User: A tyrosine sits on a helix of this target, one turn from a phenylalanine. The protein is phosphoribosylanthranilate isomerase from Reichenbachiella, possibly just one domain of it, and the binder is a nanobody.

Target sequence: MNLKTFVKVGNISNLSDARYCAGFGVNMIGFNLDPSQDNPVALDTAKEIMGWVAGVDLVLEYGDLSLAQIREVQQNIDTGFVQVNSISVAQELTSESKVILKVQIDSMEDLATFKSQADDLPEALAYLLIDCQNESLYLDIDQVVSELELTTQTLKAYDVTADNVLSKPVFYHGISLSGSHEEKPGFKDYDELADILEVLEVED

Starting nanobody: QLQLVESGGGLVQAGGSMRLSCAASRNIIDARMGWHRQAPGKQRELVAKILVDYTRYADSVKGRFTISRDNTKNTVYLQMNSLKVEDTAVYYCAAFDSSEDEKYWGQGTQVTVSS

Co-folded model of the target and the binder:
Amino acid sequence: MNLKTFVKVGNISNLSDARYCAGFGVNMIGFNLDPSQDNPVALDTAKEIMGWVAGVDLVLEYGDLSLAQIREVQQNIDTGFVQVNSISVAQELTSESKVILKVQIDSMEDLATFKSQADDLPEALAYLLIDCQNESLYLDIDQVVSELELTTQTLKAYDVTADNVLSKPVFYHGISLSGSHEEKPGFKDYDELADILEVLEVED
Amino acid sequence: QLQLVESGGGLVQAGGSMRLSCAASRNIIDARMGWHRQAPGKQRELVAKILVDYTRYADSVKGRFTISRDNTKNTVYLQMNSLKVEDTAVYYCAAFDSSEDEKYWGQGTQVTVSS
């Protein structure tokens, strides 16, 4: 393993970013197929990019798409990993693919909901990915995840910086980073992504 | 096995320009490539690196040096402009292949910048 922790990089939308991540030795890259979520990529574009990378697990990120929409895409392409935002959709898909469930926690209500749903997580869930856009909740989320003692491999997608990534709590299996939130692919936060990955690099 | 051979070093006046080349013995399209330098009595330091089209530079060379690659020739370049006496060093090409978890070094090429 080339990095000090498990790393997924989601929302990849261009070849250069995909190859950069694979060449750096990240574990997974994801392609967002939900146009209502950040940095979507057309299916045909994702397929093209996937043909040029190796040595990294490929994730189709479906966001809030319906099960019917997801299955339609899955008939055309199956990377072995899917990411979805709904527990019920995740439950339906665990017999068909390795499933990543993304949970967005942006309010105390979201956190309470997540806490109440923890016992309902699918047994065969491959990863749980927790994201948060509300800095005031970061410590509260860490506390809840610590108390739940989840057996599911959990990825931290919030509050990850070059300064703090080596101090990641051990109850997180790894981290998830994003390729971009900008108008131009691969442009936003490239220096930040590179800084984080360089800190995680295993020295000879 | 990957072999790296640097060329292009030599003597240059301050303010001048020079281009270093690093020829690789096999395909480097997905390898992390870089230039390091070691001045007399100092530790080896990173100068520039490239992975795919993404480049990073040491603060001391930003705006003056450019790393690039030609994958059809399996070659990495370092274009050095506005050279300073403190740029005098042996310059080494390095490659890291994450799939093999191995780092490779060239033999180095001397760059001497005179005032």

How should I read each step?

Advisor: The structures are predictions, and every change in binding is a computer model's judgment of them, with nothing measured. Each step is compared with the parent sequence, meaning the best design so far. Substitutions are always in the binder, and numbering runs sequentially along each chain, without an antibody numbering scheme.

User: The starting nanobody has no reliable pose, so its contacts are unknown. Suppose R32H in CDR1 were present, with F96Y and S99R in CDR3. Would it become a poorer binder?

Advisor: No, a better one is predicted, and it becomes the parent sequence. A pose emerges with H32 against target F24, Y96 against target M1, and R99 just grazing M1. The two rings may help seat the loops, but no single substitution can take the credit.

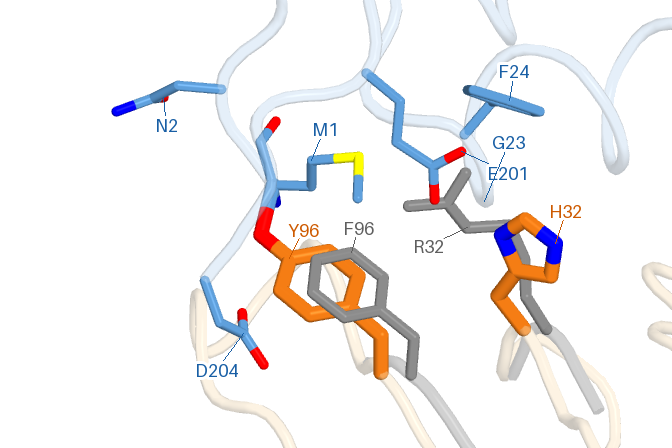
R32H and F96Y near target M1, F24 and E201, with old side chains gray, new ones orange and target residues blue. Throughout, dashed lines are the polar contacts of just the one model drawn; the text counts only contacts that most of the models share.

User: In CDR2, Y54 hydrogen-bonds to target D17 and rests on Y20, that helical tyrosine, while T55 has no lasting contact. In CDR3, S98 lies against target M1 and hydrogen-bonds to the backbones of M1 and G23. What happens to binding with Y54R, T55A and S98A?

Advisor: Predicted binding increases, and all three are carried forward. R54 keeps the contact with target Y20 and forms salt bridges with D17 and D191, though it also lies against the positive K188. A98 brushes target G23, F24 and G25. Binder K49 loses its packing against target E198, and binder R56 its salt bridge there. Arginine's reach to both acids plausibly outweighs these costs, although its effect is not isolated.

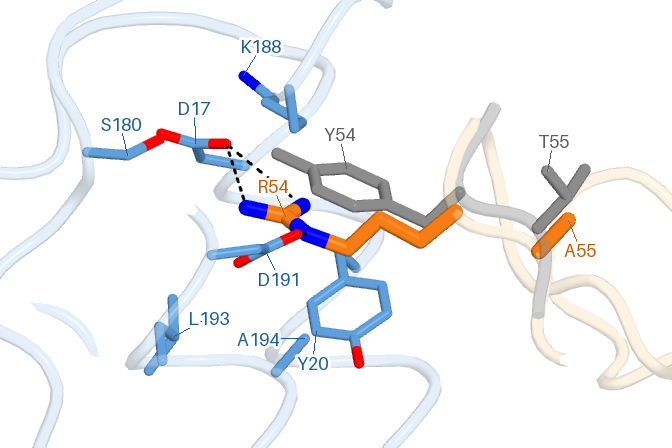
Y54R and T55A with target D17, Y20, K188 and D191.

User: Now H32 rests on target F24, R54 pairs with target D17 and D191, and R99 contacts target A54 and G55. Does the H32R, R54Y, R99S variant hold on more tightly?

Advisor: Seemingly not; its modelled grip loosens, so the parent sequence stays. R32 keeps target F24 and adds a salt bridge to E201, Y54 lies against target S16, Y20 and Y190, and S99 scarcely reaches target N2. The new contacts apparently fail to repay the loss of R54's salt bridges and R99's hydrogen bond to the target backbone.

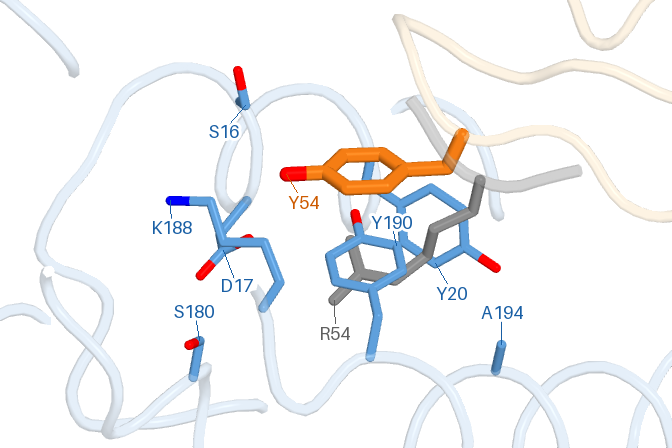
R54Y among target S16, D17, Y20 and Y190.

User: A98 only skims target G23, F24 and G25. True or false: with A98M, the nanobody no longer binds as well as the parent sequence.

Advisor: True, it is predicted to bind far less well. No dependable pose remains. This lone substitution suggests that CDR3 passes too close to the end of the target helix to fit a long side chain.

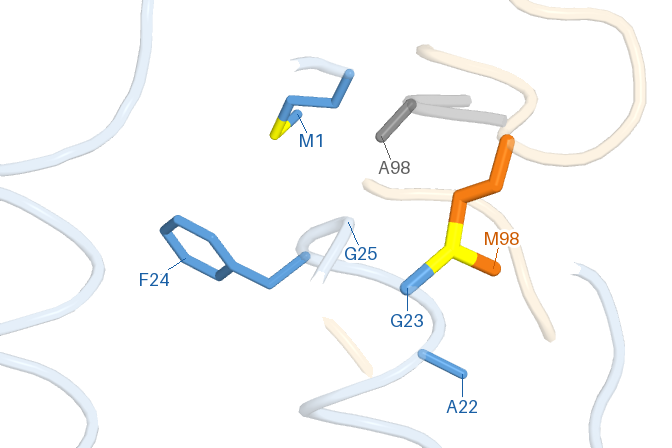
A98M beside target G23, F24 and G25.

User: D30 forms a salt bridge with target R19, R56 forms one with target D195 and touches E198, and R99 meets target A54 and G55. Quick check on D30T, R56Y and R99Y: gain, loss, or wash?

Advisor: A predicted loss. The nanobody adopts a different pose, with Y56 on target E135 and S136, Y99 by target K115, E147 and L148, and T30 without a stable partner. Removing those charges probably takes away pairings that specify the earlier site.

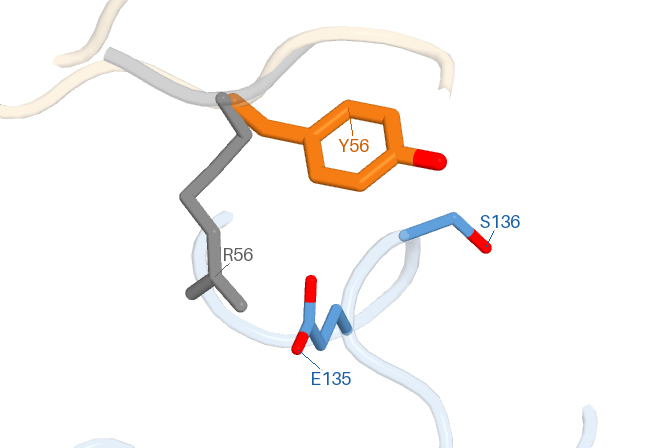
R56Y near target E135 and S136, with the old binder superimposed on the new pose.

User: A31 has no regular partner, R54 bridges target D17 and D191, and R99 hydrogen-bonds to the backbone of target A54. Suppose A31F, R54Y and R99A were present. Would this be a poorer binder?

Advisor: Yes, a far poorer one in the prediction. It cannot be placed reliably on the target. Losing both arginines is a plausible cause, but added bulk at binder position 31 could also contribute.

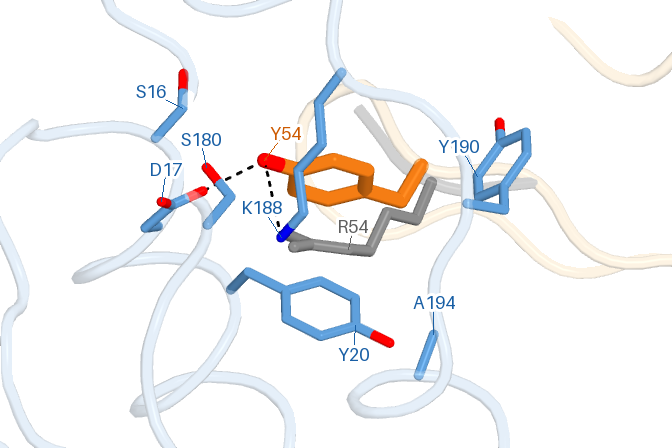
R54Y with target D17, Y20 and K188.

User: Back to A98 and its light touch on target G23, F24 and G25. If A98P goes in, what happens to binding?

Advisor: Computed binding decreases sharply. P98 retains only a glancing contact with target G23, a change too small to explain the drop. Proline restricts the backbone and lacks an amide hydrogen, so it may distort CDR3. Together with methionine, it suggests that both size and backbone shape matter here.

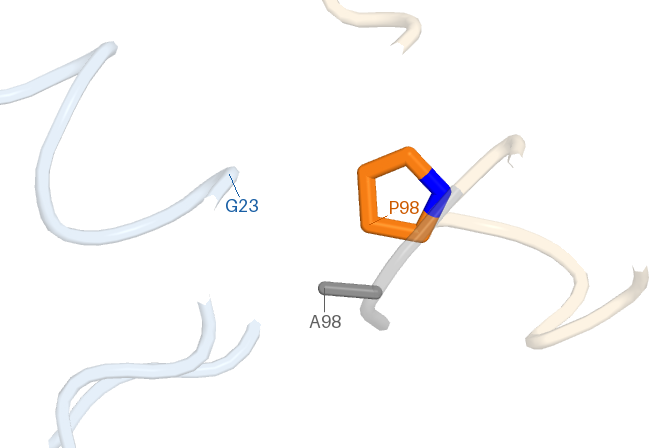
A98P beside target G23, with the old binder superimposed on the new pose.

User: K49 forms salt bridges with target E198 and E201. D53 hydrogen-bonds to target S16 and the G186 backbone, close to the like-charged E182, and A98 still skims target G23 through G25. Does the K49H, D53L, A98H variant hold on more tightly?

Advisor: Seemingly not; its predicted grip loosens greatly. No trustworthy pose appears. Mostly neutral histidine is a poor stand-in for lysine, leucine's side chain cannot hydrogen-bond, and H98 may crowd the helix, so any of them could be responsible.

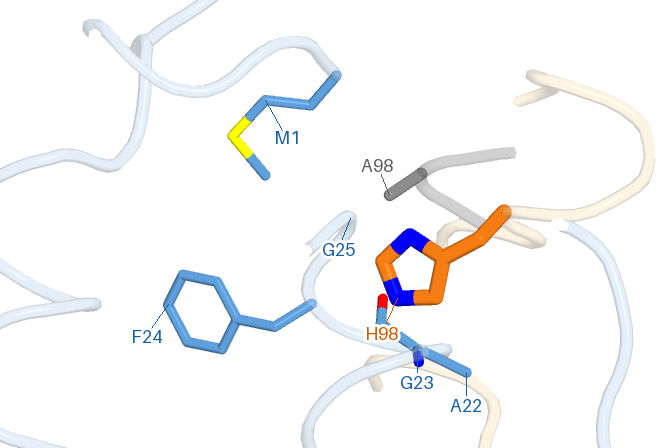
A98H near target G23, F24 and G25, with the variant placed in the earlier design's pose.

User: L51 nestles against target Y20, G23 and F24, while Y96 currently has no consistent contact. True or false: with L51I and Y96K, binding falls below that of the parent sequence.

Advisor: True, it is expected to fall a long way. Yet I51 touches the same target residues, and K96 reaches target M1 and the V202 backbone. Nearby, binder V52 loses target S16 and Y20, while binder R54 gains target S16 and Y190. Isoleucine's branch near the backbone may shift CDR2, but the contacts do not clearly explain so large a loss.

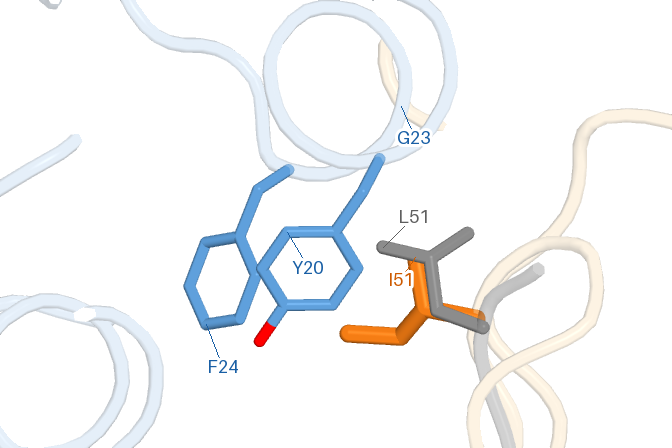
L51I against target Y20, G23 and F24.

User: D53 hydrogen-bonds to target S16 and G186. Quick check on D53W alone: gain, loss, or wash?

Advisor: A large predicted loss. The nanobody has no convincing placement. Tryptophan probably cannot fit where the short aspartate accepts hydrogen bonds, which is consistent with the earlier variant containing leucine here.

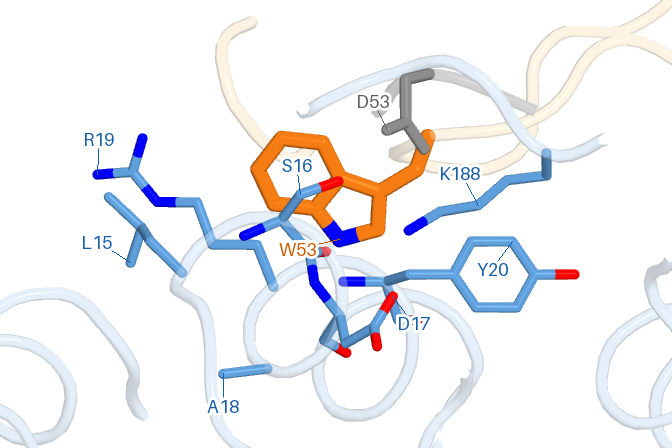
D53W near target S16, D17 and R19, with the variant placed in the earlier design's pose.

User: I28 in CDR1 makes no lasting contact, and K103 in CDR3 only grazes target D204. Suppose I28V and K103R were present. Would the binder be poorer?

Advisor: No, it is modelled as better, and both enter the parent sequence. R103 forms a salt bridge with target D204, binder R99 gains packing against target A54, and V28 remains without a partner. Arginine's long reach and broad charged tip may suit the target's terminal aspartate better than lysine does.

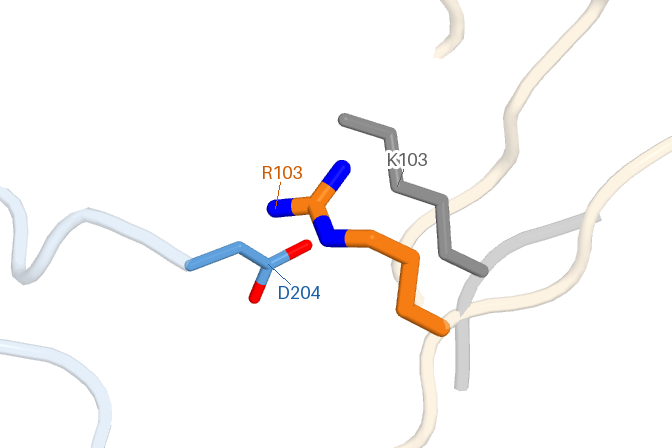
K103R beside target D204.

User: With R103 paired to target D204, what happens to binding if R103K is introduced and V28 stays?

Advisor: Predicted binding decreases, so R103 is kept. Lysine again hardly reaches target D204, while binder D53 loses its hydrogen bond to target S16 and binder A98 its packing against target G23. This isolates position 103 and supports the salt bridge as a reason for the previous gain.

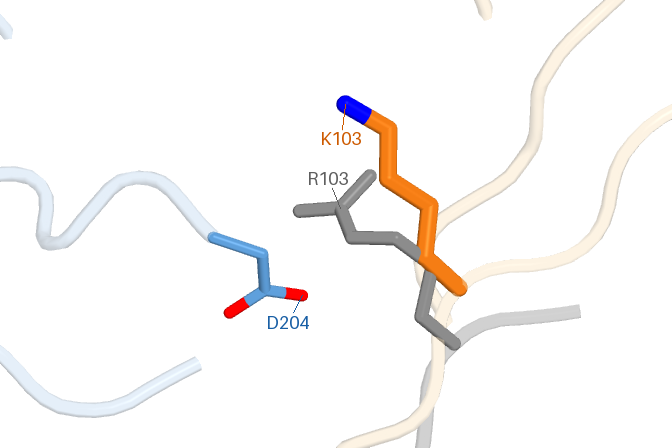
R103K beside target D204.

User: Its neighbour E102 has no persistent target contact. Does the E102K variant hold on more tightly?

Advisor: Seemingly yes, by the prediction, and K102 joins the parent sequence. It has no stable partner either, but binder D101 now rests on target M1 and framework W105 on target D204, while binder V52 loses target S16. The effect looks indirect: swapping a negative charge for a positive one may ease CDR3 toward an acidic surface.

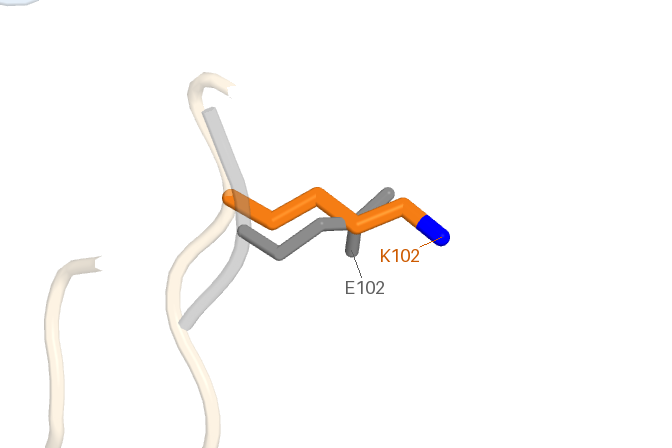
E102K, with no target residue near enough to draw.

User: A31 remains unengaged, H32 rests on target F24, and Y96 now lies against target N2. True or false: with A31F, H32R and Y96F, the nanobody no longer binds as well.

Advisor: True, it is computed to bind less well. R32 trades target F24 for a salt bridge with E201, neither F31 nor F96 finds a steady partner, and binder W105 leaves target D204. An added salt bridge apparently does not make up for the lost ring contacts, though the individual effects are not separable.

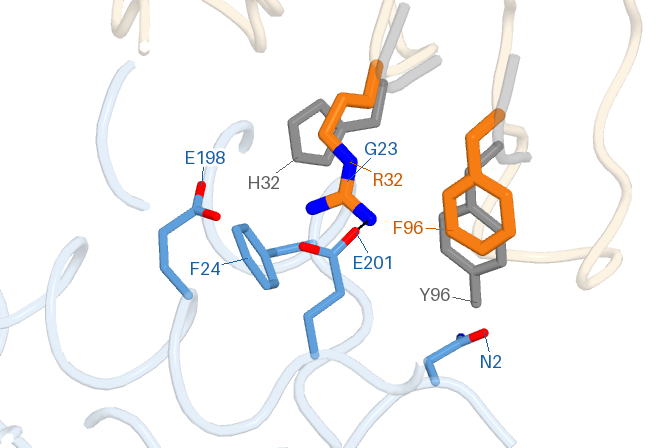
H32R and Y96F near target N2, F24 and E201.

User: The I29 backbone hydrogen-bonds to target R19, L51 covers target Y20, G23 and F24, and D101 hydrogen-bonds to the backbone of target M1. Quick check on I29N, L51D and D101G: gain, loss, or wash?

Advisor: A heavy loss is predicted. No credible pose survives. Burying aspartate against aromatic rings is a likely cost, although the other substitutions may also unsettle their loops.

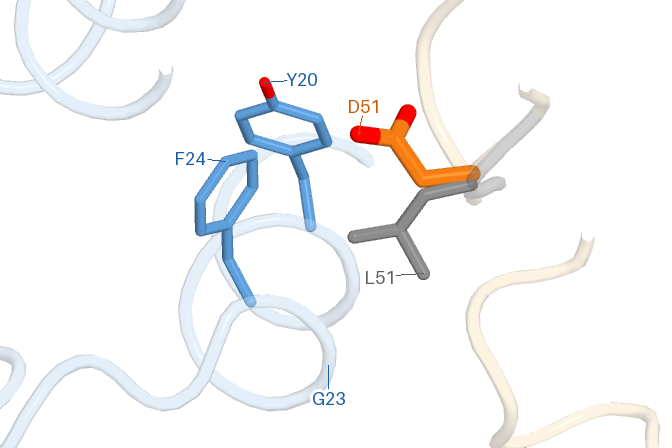
L51D against target Y20, G23 and F24, with the variant placed in the earlier design's pose.

User: R54 pairs with target D17 and D191 beside Y20, Y96 touches target N2, and R99 touches target A54. Suppose R54Y, Y96F and R99Q were present. Would this be a poorer binder?

Advisor: Yes, a much poorer one according to the model. Y54 hydrogen-bonds to target D17 and lies against S16, Y20 and Y190, but F96 disengages and Q99 only brushes target A54 and G55. Binder I29 and W105 lose their contacts too. Again, a neutral ring seems unable to replace arginine between two acids, with the caveat that other positions change alongside it.

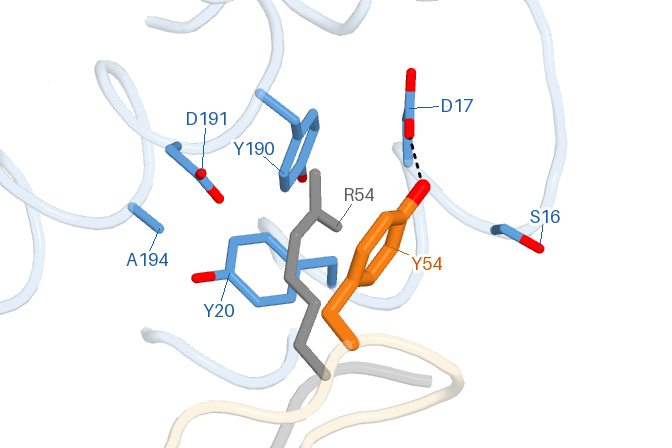
R54Y among target D17, Y20, Y190 and D191.

User: D30 pairs with target R19, L51 sits on target Y20, G23 and F24, and R54 bridges target D17 and D191. What happens to binding with D30Y, L51T and R54F?

Advisor: Expected binding decreases steeply, and the parent sequence stands. The variant has no well-defined pose. It removes salt-bridging groups and puts a smaller, more polar residue at the aromatic patch, probably weakening several anchors at once.

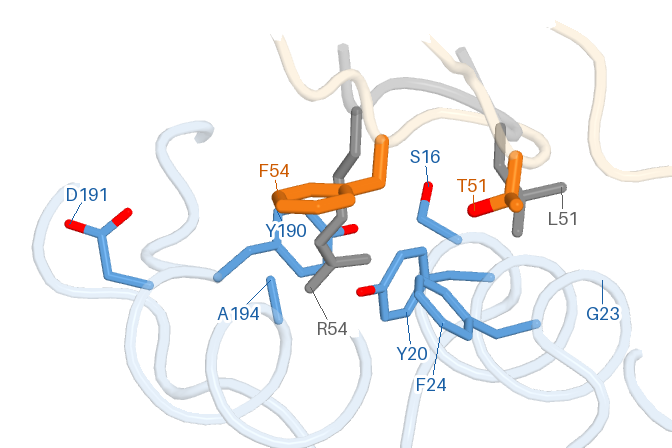
R54F and L51T near target Y20, G23, F24 and D191.

User: Which design is best overall?

Advisor: The one carrying I28V, R32H, Y54R, T55A, F96Y, S98A, S99R, E102K and K103R. It is predicted to bind far better than the start, with a confidently modelled interface.

Final nanobody: QLQLVESGGGLVQAGGSMRLSCAASRNVIDAHMGWHRQAPGKQRELVAKILVDRARYADSVKGRFTISRDNTKNTVYLQMNSLKVEDTAVYYCAAYDAREDKRYWGQGTQVTVSS

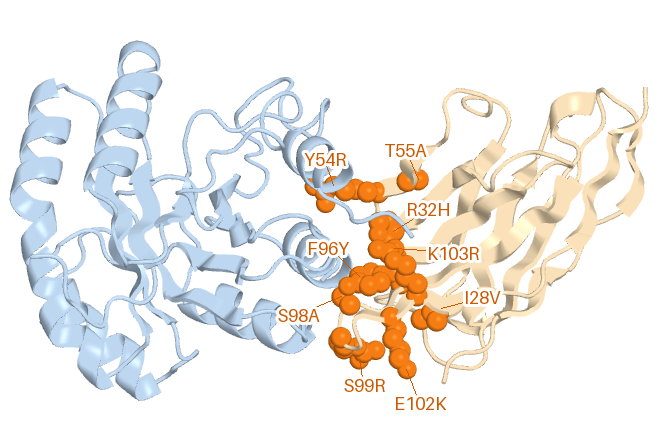
The whole final complex, with the target pale blue, the binder pale orange and side chains that differ from the start as orange spheres.

User: What does this target want from a binder?

Advisor: The predictions favor close packing on target Y20, G23 and F24, surrounded by matched charges. The binder covers that patch with leucine at 51, histidine at 32 and a small alanine at 98. Arginine at 54 lies against target Y20 while pairing with D17 and D191.

Further out, positive side chains meet the other acids: binder K49 with target E198 and E201, binder R56 with target D195, and binder R103, preferred over lysine, with target D204. Lysine is also favored over glutamate at 102, even without direct contact. Aspartates suit binder positions 30 and 53, facing target R19 and S16, while binder Y96 and D101 meet the target's N-terminus and binder R99 rests on target A54.

The predictions disfavor bulk or proline at 98, large hydrophobic residues at 53, aromatic rings at 54, and polar or beta-branched replacements at 51. The evidence is cleanest at 53, 98, 102 and 103, where substitutions appear alone; the other preferences are inferred from combined substitutions and modelled contacts.